Student: The target is an SCO family protein from Burkholderiales: MALALAAAGAWPLRPAQAQAAAGQAIHFTLNGPAGPVTERSHPGKHLLLAIGYTTCPDICPTTLYEWAQTLQTMRRPEAIAPLFVSIDPGDTPQALQTYTRFFDERIVGLTGEPERIQALARQLGATFGYRLNGQKVAQPQPGSGYGVYHSALIYLIGPDRKLIDVFDYQIGAEGLTAALDKVLGDAPVSVQP

The starting minibinder is: GEKVRLTSPTLRELFREVTREFPRQIRKFPEISKDGRMLLQLAMLRGFLEANQRRARRHGKSKLSREELRRVKREFMRRLRRAFQ

A model of the two together, with the target as the first chain:
Amino acid sequence: MALALAAAGAWPLRPAQAQAAAGQAIHFTLNGPAGPVTERSHPGKHLLLAIGYTTCPDICPTTLYEWAQTLQTMRRPEAIAPLFVSIDPGDTPQALQTYTRFFDERIVGLTGEPERIQALARQLGATFGYRLNGQKVAQPQPGSGYGVYHSALIYLIGPDRKLIDVFDYQIGAEGLTAALDKVLGDAPVSVQP
Amino acid sequence: GEKVRLTSPTLRELFREVTREFPRQIRKFPEISKDGRMLLQLAMLRGFLEANQRRARRHGKSKLSREELRRVKREFMRRLRRAFQ
Repeated sequence: MALALAAAGAWPLRPAQAQAAAGQAIHFTLNGPAGPVTERSHPGKHLLLAIGYTTCPDICPTTLYEWAQTLQTMRRPEAIAPLFVSIDPGDTPQALQTYTRFFDERIVGLTGEPERIQALARQLGATFGYRLNGQKVAQPQPGSGYGVYHSALIYLIGPDRKLIDVFDYQIGAEGLTAALDKVLGDAPVSVQP
Repeated sequence: GEKVRLTSPTLRELFREVTREFPRQIRKFPEISKDGRMLLQLAMLRGFLEANQRRARRHGKSKLSREELRRVKREFMRRLRRAFQ
């Protein structure tokens, strides 16, 4: 079923998305504000993951603001670990914490060595890169004036760390809330006082 | 404050317009550090969201019409441009 769902739901996506959707568990080791964060750091939770950076002019603040709305209105926000992975080498864990907590304190900002972030991106089928003076740069120097480009997708990863779904950033808070409630709420043990 | 629902496509659209303008202004001040650019962007967003909340509350509403939101945006953008003079 996972292979069929991944092929049906993710087929217009990049080849690495097809590989992750083929049932391989996603793994990573990145840096959070309180130390290392891996795929095992939030046991039992679904991971909601997006790639961006703190000075992204449009998509990132819109996405994180709508994540905040989703976390406020969805039925089981505690079952989600919302992760924002920075691809900008100039973003420190502390700057990311300031950035993500502006939107919602539940959102965890992650950094890491470019190779580790690139490995995660390949598992997700995400792309990103850097340009300086119109040229691609593999290892941009902080402060050199490089530009950043990246995929604008939102990834839903199950407790077994397999990719469940991928959303376009345009899904919005209402659509994301409905999608997450459906995935999590099929066992309606209602909120108990 | 900033945790009030953003459910209107119009408010989302205006929010995106505000965030797009920031890079145009900050490019004039290359001496500002990356962390400084982040903090200014967050201050800009907070200001816009607070202005939206204040106007909605003043009119006894949970959200504003498109025209009211454009007025909030214009007023906020005027303040933003003054801050970079």

Tutor: Every structure and outcome here comes from prediction rather than measurement.

Student: Round one is L42Y. The binder's Leu42, in helix 2, rests against the target's Tyr99, Phe102 and Phe103. Is the mutation predicted to favour binding?

Tutor: No, it is strongly unfavourable, and no reliable bound arrangement emerges. This aromatic patch probably cannot accommodate tyrosine's larger ring and polar hydroxyl. The starting design remains the current lead.

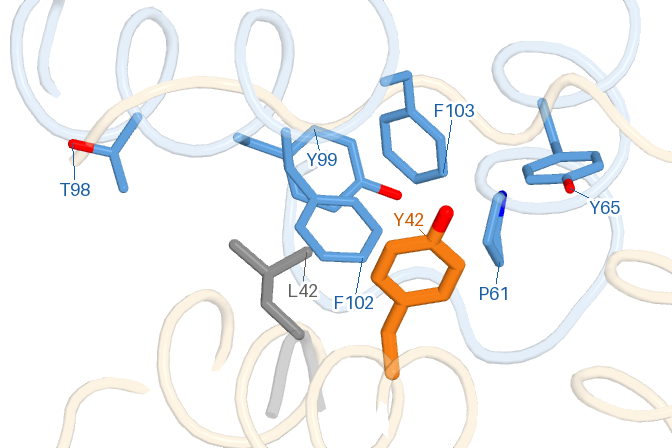
L42Y is overlaid on the earlier pose, old side chain gray and new orange, with target residues including Tyr99, Phe102 and Phe103 in blue. These views use one predicted model apiece and draw its polar contacts as dashes; only those that persist from model to model count as bonds in the text.

Student: E2L replaces a loop glutamate with no lasting target contact. Does it weaken predicted binding?

Tutor: Yes, greatly. The binder's placement becomes uncertain, which the contacts do not explain.

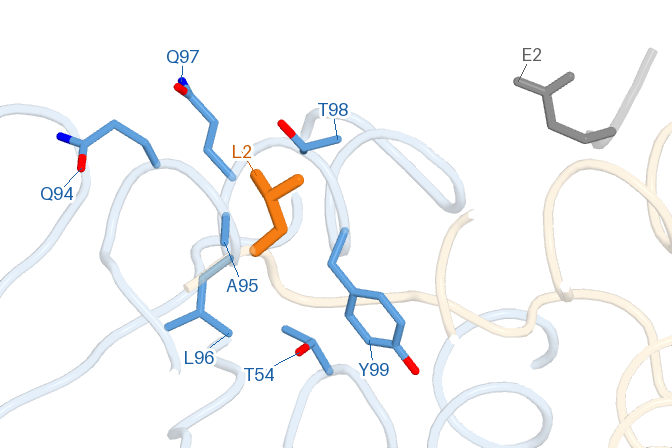
E2L is overlaid on the earlier pose, with target Ala95, Thr98 and Tyr99.

Student: What happens to predicted affinity with L6F+M38I+R46M? The binder's loop residue Leu6 touches target Tyr65 and Gln69. In helix 2, Met38 meets target Thr54, Ala95, Thr98 and Tyr99, while Arg46 lies against target Phe102.

Tutor: It falls steeply, leaving no convincing complex. Reshaping these side chains together may spoil the fit, but none can be singled out.

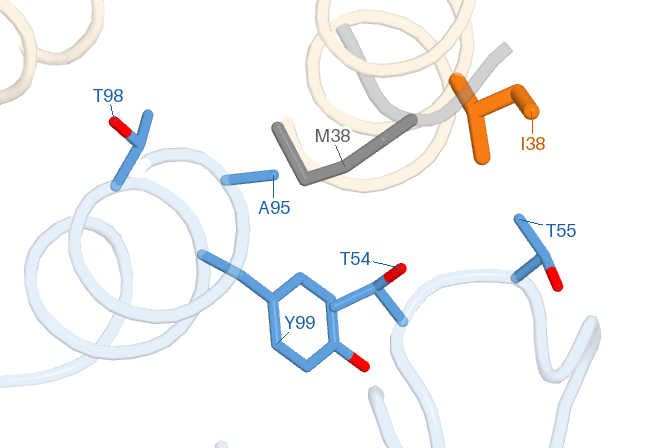
M38I is shown with target Thr54, Ala95, Thr98 and Tyr99.

Student: The binder's Arg37, in helix 2, only grazes target Thr55. Is R37N expected to help binding?

Tutor: No, it is very harmful, and the binder has no dependable placement. Asparagine suits helices less well than arginine, which may matter more than that faint contact.

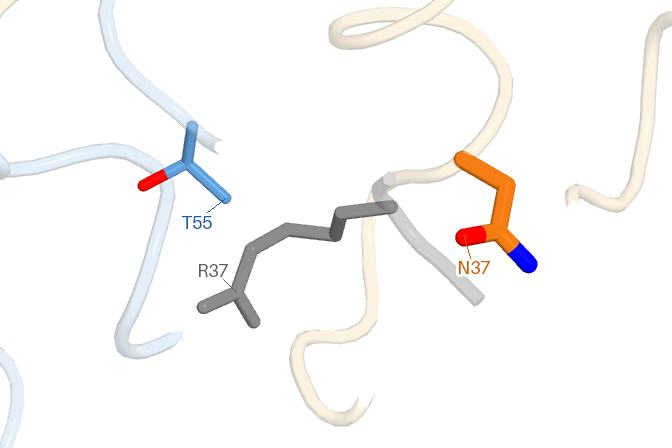
R37N is shown beside target Thr55.

Student: In K3R+E31G+E68D, the binder's loop residue Lys3 brushes target Gln72, Phe103 and Glu105. Its Glu31, in a loop, and Glu68, in helix 3, make no regular contact. Is modelled binding weaker?

Tutor: Yes, weaker. Arg3 still brushes target Gln72 and Phe103, and Gly31 and Asp68 stay off the interface, so the contacts offer little explanation.

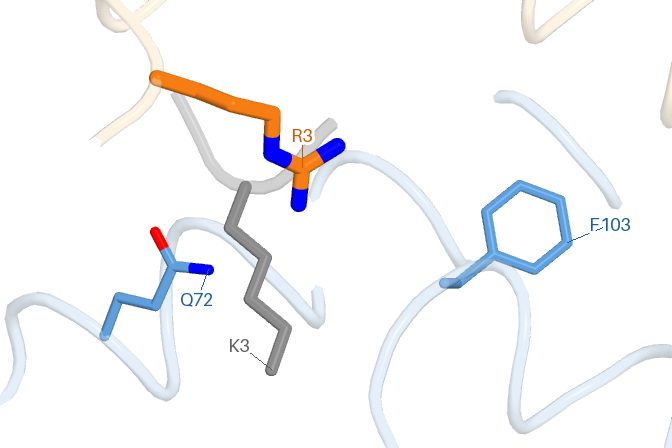
K3R appears with target Gln72 and Phe103, the old binder overlaid on the new pose.

Student: The binder's Pro23, in helix 1, sits against target Pro57. Describe the change in predicted affinity with P23W.

Tutor: It rises sharply, and this becomes the current lead. Trp23 covers both Thr55 and Pro57 in a target loop, although the binder's Arg16 and Thr19 lose some contacts. The broad ring probably buries more surface, and removing proline may also steady the helix.

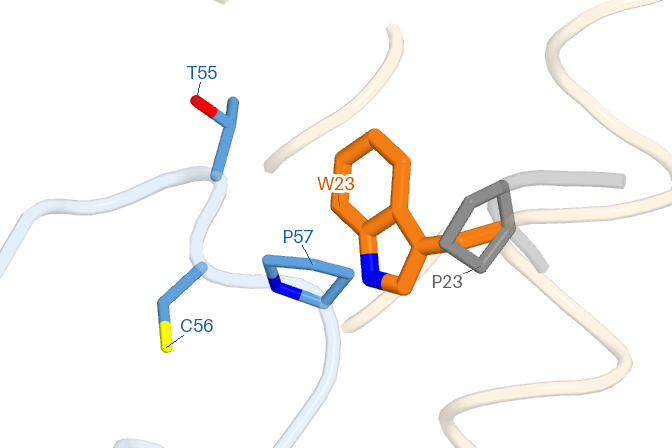
P23W is shown with target Thr55, Cys56 and Pro57.

Student: Is R20M+M38L+K63L favourable for predicted binding? The binder's Arg20, in helix 1, forms a salt bridge with target Asp58. Met38 sits as before, and the loop residue Lys63 has no stable target partner.

Tutor: No, unfavourable. Met20 only skims target Pro57 and Asp58, Leu38 keeps just target Ala95 and Tyr99, and Leu63 remains uninvolved. Losing the salt bridge is a plausible cause, though this round does not isolate it.

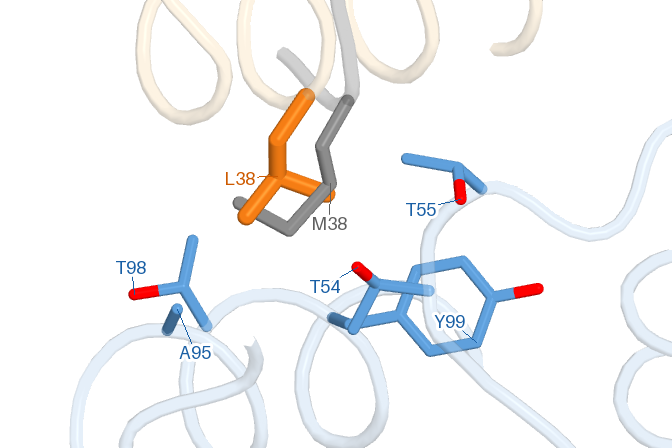
M38L is shown with target Thr54, Ala95, Thr98 and Tyr99.

Student: M38T alone replaces the methionine spanning target Thr54, Ala95, Thr98 and Tyr99. Does it weaken computed binding?

Tutor: Yes, by a wide margin. Thr38 hydrogen-bonds to target Thr54 and still touches Tyr99, but a polar bond apparently cannot replace nonpolar burial here.

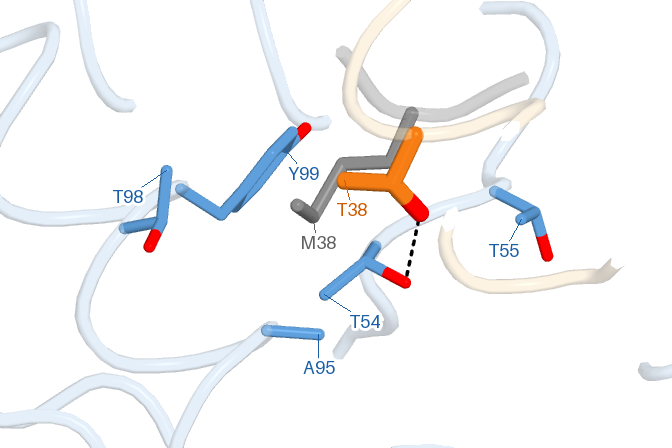
M38T appears among target Thr54, Ala95, Thr98 and Tyr99.

Student: How does predicted affinity respond to R20Y, which replaces the arginine paired with target Asp58?

Tutor: It falls. Tyr20 merely grazes target Pro57, and the salt bridge is gone. This single mutation suggests that the positive charge is useful.

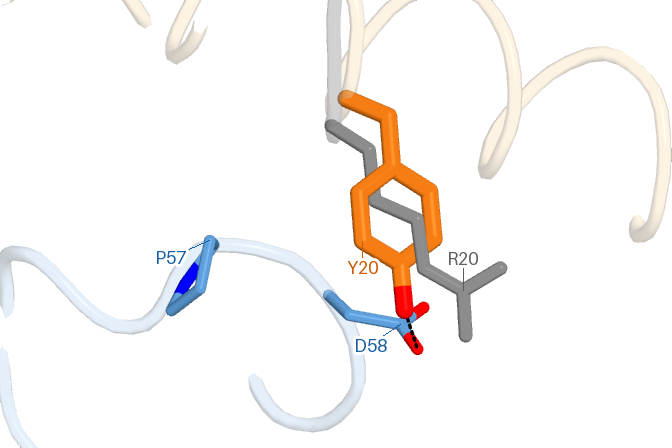
R20Y is shown with target Pro57 and Asp58.

Student: T7R+R20Y+Q41V changes that arginine too. The binder's loop residue Thr7 rests on target Gln69, and its Gln41, in helix 2, lightly touches target Thr54, Cys56, Pro61 and Tyr99. Is the prediction favourable?

Tutor: No, severely unfavourable, with no trustworthy bound position. R20Y is harmful alone, so the others probably add to the damage, in unknown shares.

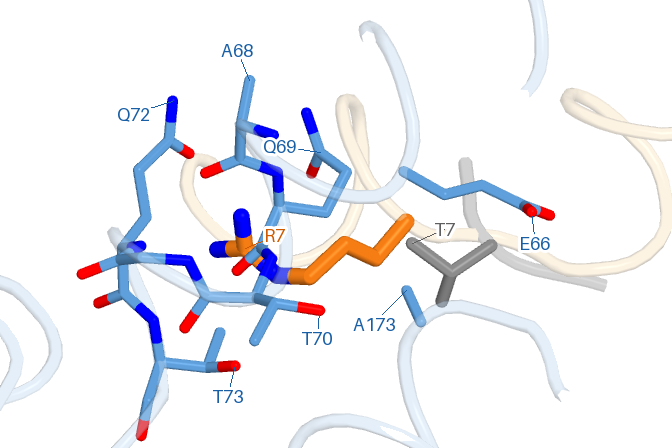
T7R is overlaid on the earlier pose, near target Gln69, Thr73 and Ala173.

Student: L45F+G47A+R55Y lies entirely in helix 2. Leu45 contacts target Phe102 and Phe103, while Gly47 and Arg55 lack consistent target contacts. Is the binder predicted to be weaker?

Tutor: No, stronger, and all three mutations enter the current lead. Phe45 reaches target Pro61, Thr62, Tyr65 and Phe103, while Ala47 and Tyr55 remain off the interface. The ring may fill this largely nonpolar surface better, and alanine may stabilise the helix, but their effects cannot be separated.

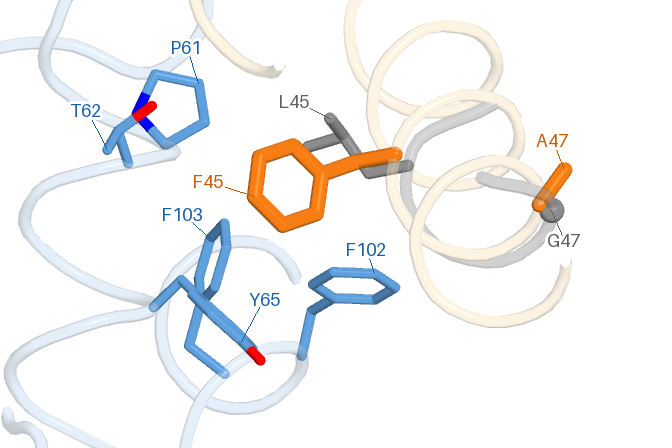
L45F+G47A is shown with target Pro61, Thr62, Tyr65, Phe102 and Phe103.

Student: T19W+L39S+F45L removes that ring. The binder's Thr19, in helix 1, lies against target Pro57, and its Leu39, in helix 2, skims target Thr98. What does predicted affinity do?

Tutor: It drops heavily. Trp19 meets target Pro61, Ser39 has no steady partner, and Leu45 returns to target Phe102 and Phe103. Losing the ring's reach may contribute, but so may either other mutation.

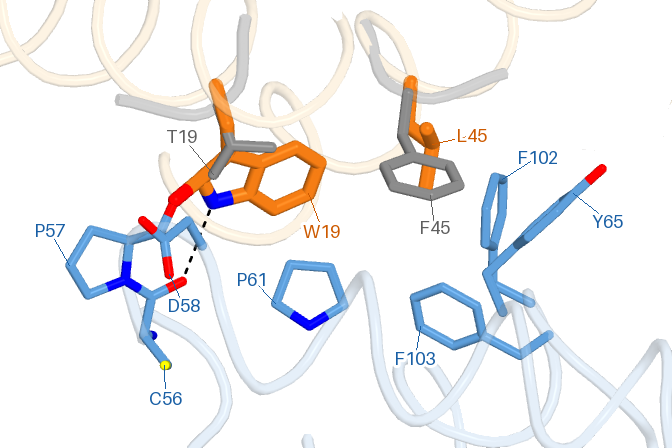
T19W+F45L is shown with target Pro57, Pro61, Tyr65, Phe102 and Phe103.

Student: The binder's Met38 still nestles among target Thr54, Ala95, Thr98 and Tyr99. Is M38N expected to favour binding?

Tutor: No, it is highly unfavourable. Asn38 makes only glancing contact with target Thr54, Ala95 and Tyr99. Like threonine, it seems too polar for this site.

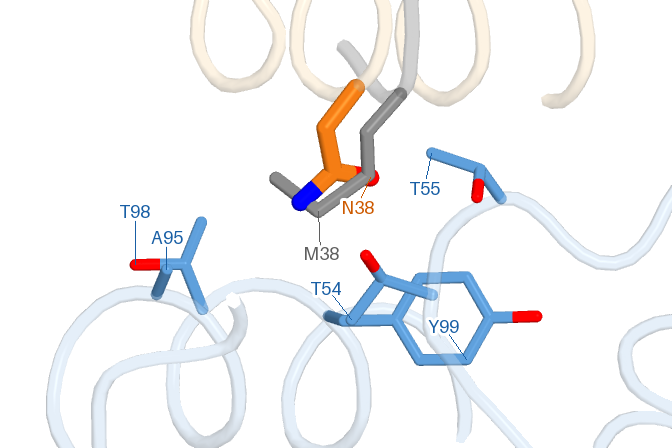
M38N is shown with target Thr54, Ala95, Thr98 and Tyr99.

Student: L11F changes a helix 1 leucine with no persistent target contact. Does it weaken modelled binding?

Tutor: No, it strengthens it, and joins the current lead. Phe11 reaches target Tyr65, and the binder's Thr7 gains a hydrogen bond to target Glu174, while a few other contacts come and go. The added aromatic packing probably extends the interface.

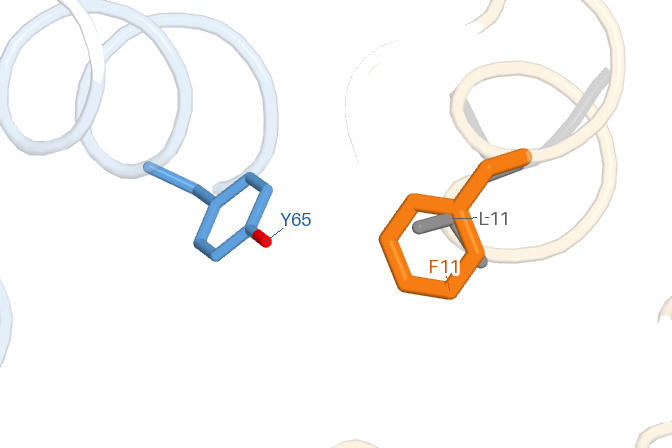
L11F is shown beside target Tyr65.

Student: Describe the predicted effect of M38I alone, at the methionine touching target Thr54, Ala95, Thr98 and Tyr99.

Tutor: Predicted affinity holds about steady, so the current lead keeps Met38. Ile38 retains packing only with target Thr54, yet is tolerated where threonine and asparagine are not. Nonpolar character may therefore matter more than methionine's full reach.

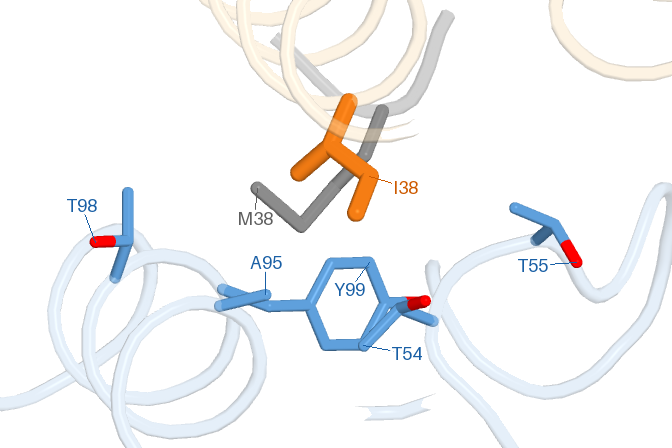
M38I appears among target Thr54, Ala95, Thr98 and Tyr99.

Student: Is F15N+F45W+L49F favourable for predicted binding? The binder's Phe15, in helix 1, touches target Thr62 and Tyr65. In helix 2, Phe45 now meets target Pro61, Phe102 and Phe103, and Leu49 meets target Tyr65.

Tutor: No, unfavourable. Asn15 hydrogen-bonds to target Thr62, Trp45 adds target Thr62 and Tyr65, and Phe49 stays on that tyrosine. Losing the Phe15 ring or crowding the larger ones could outweigh the added contacts.

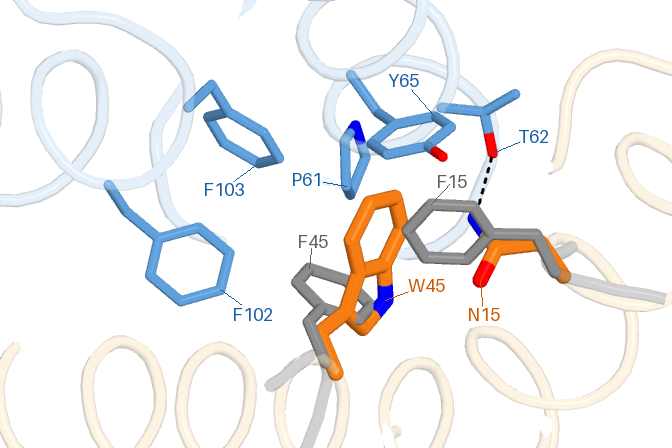
F15N+F45W is shown with target Pro61, Thr62, Tyr65, Phe102 and Phe103.

Student: Which design is best overall?

Tutor: The one carrying L11F+P23W+L45F+G47A+R55Y, predicted to bind far better than the start, with a confidently modelled interface: GEKVRLTSPTFRELFREVTREFWRQIRKFPEISKDGRMLLQLAMFRAFLEANQRYARRHGKSKLSREELRRVKREFMRRLRRAFQ

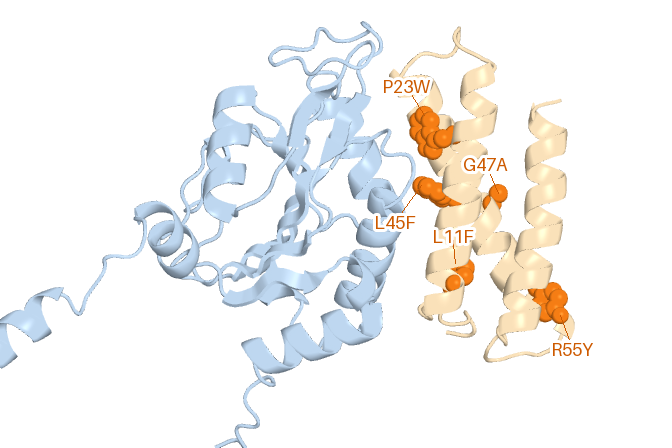
The whole final complex shows the target in pale blue and the binder in pale orange, with side chains differing from the start as orange spheres.

Student: What does this target want from a binder?

Tutor: The predictions favour aromatic rings in particular places: Trp23 on target Thr55 and Pro57, Phe11 on target Tyr65 and, less certainly, Phe15 on target Thr62 and Tyr65 and Phe45 on target Pro61, Phe102 and Phe103. They also favour leucine at binder position 42, against the aromatic patch, and nonpolar methionine or isoleucine at 38.

Around that core, positive side chains meet the target's acids. Arg20 pairs with target Asp58 and has the most direct support. Arg16 shares that partner, Arg12 pairs with target Glu66, and Lys34 with target Asp88 and Asp91, though these three are never varied.

The predictions argue against short polar residues at binder position 38, tyrosine at 42 and losing the charge at 20. They also discourage assuming that residues with little target contact, such as the binder's Glu2 and Arg37, can be changed freely.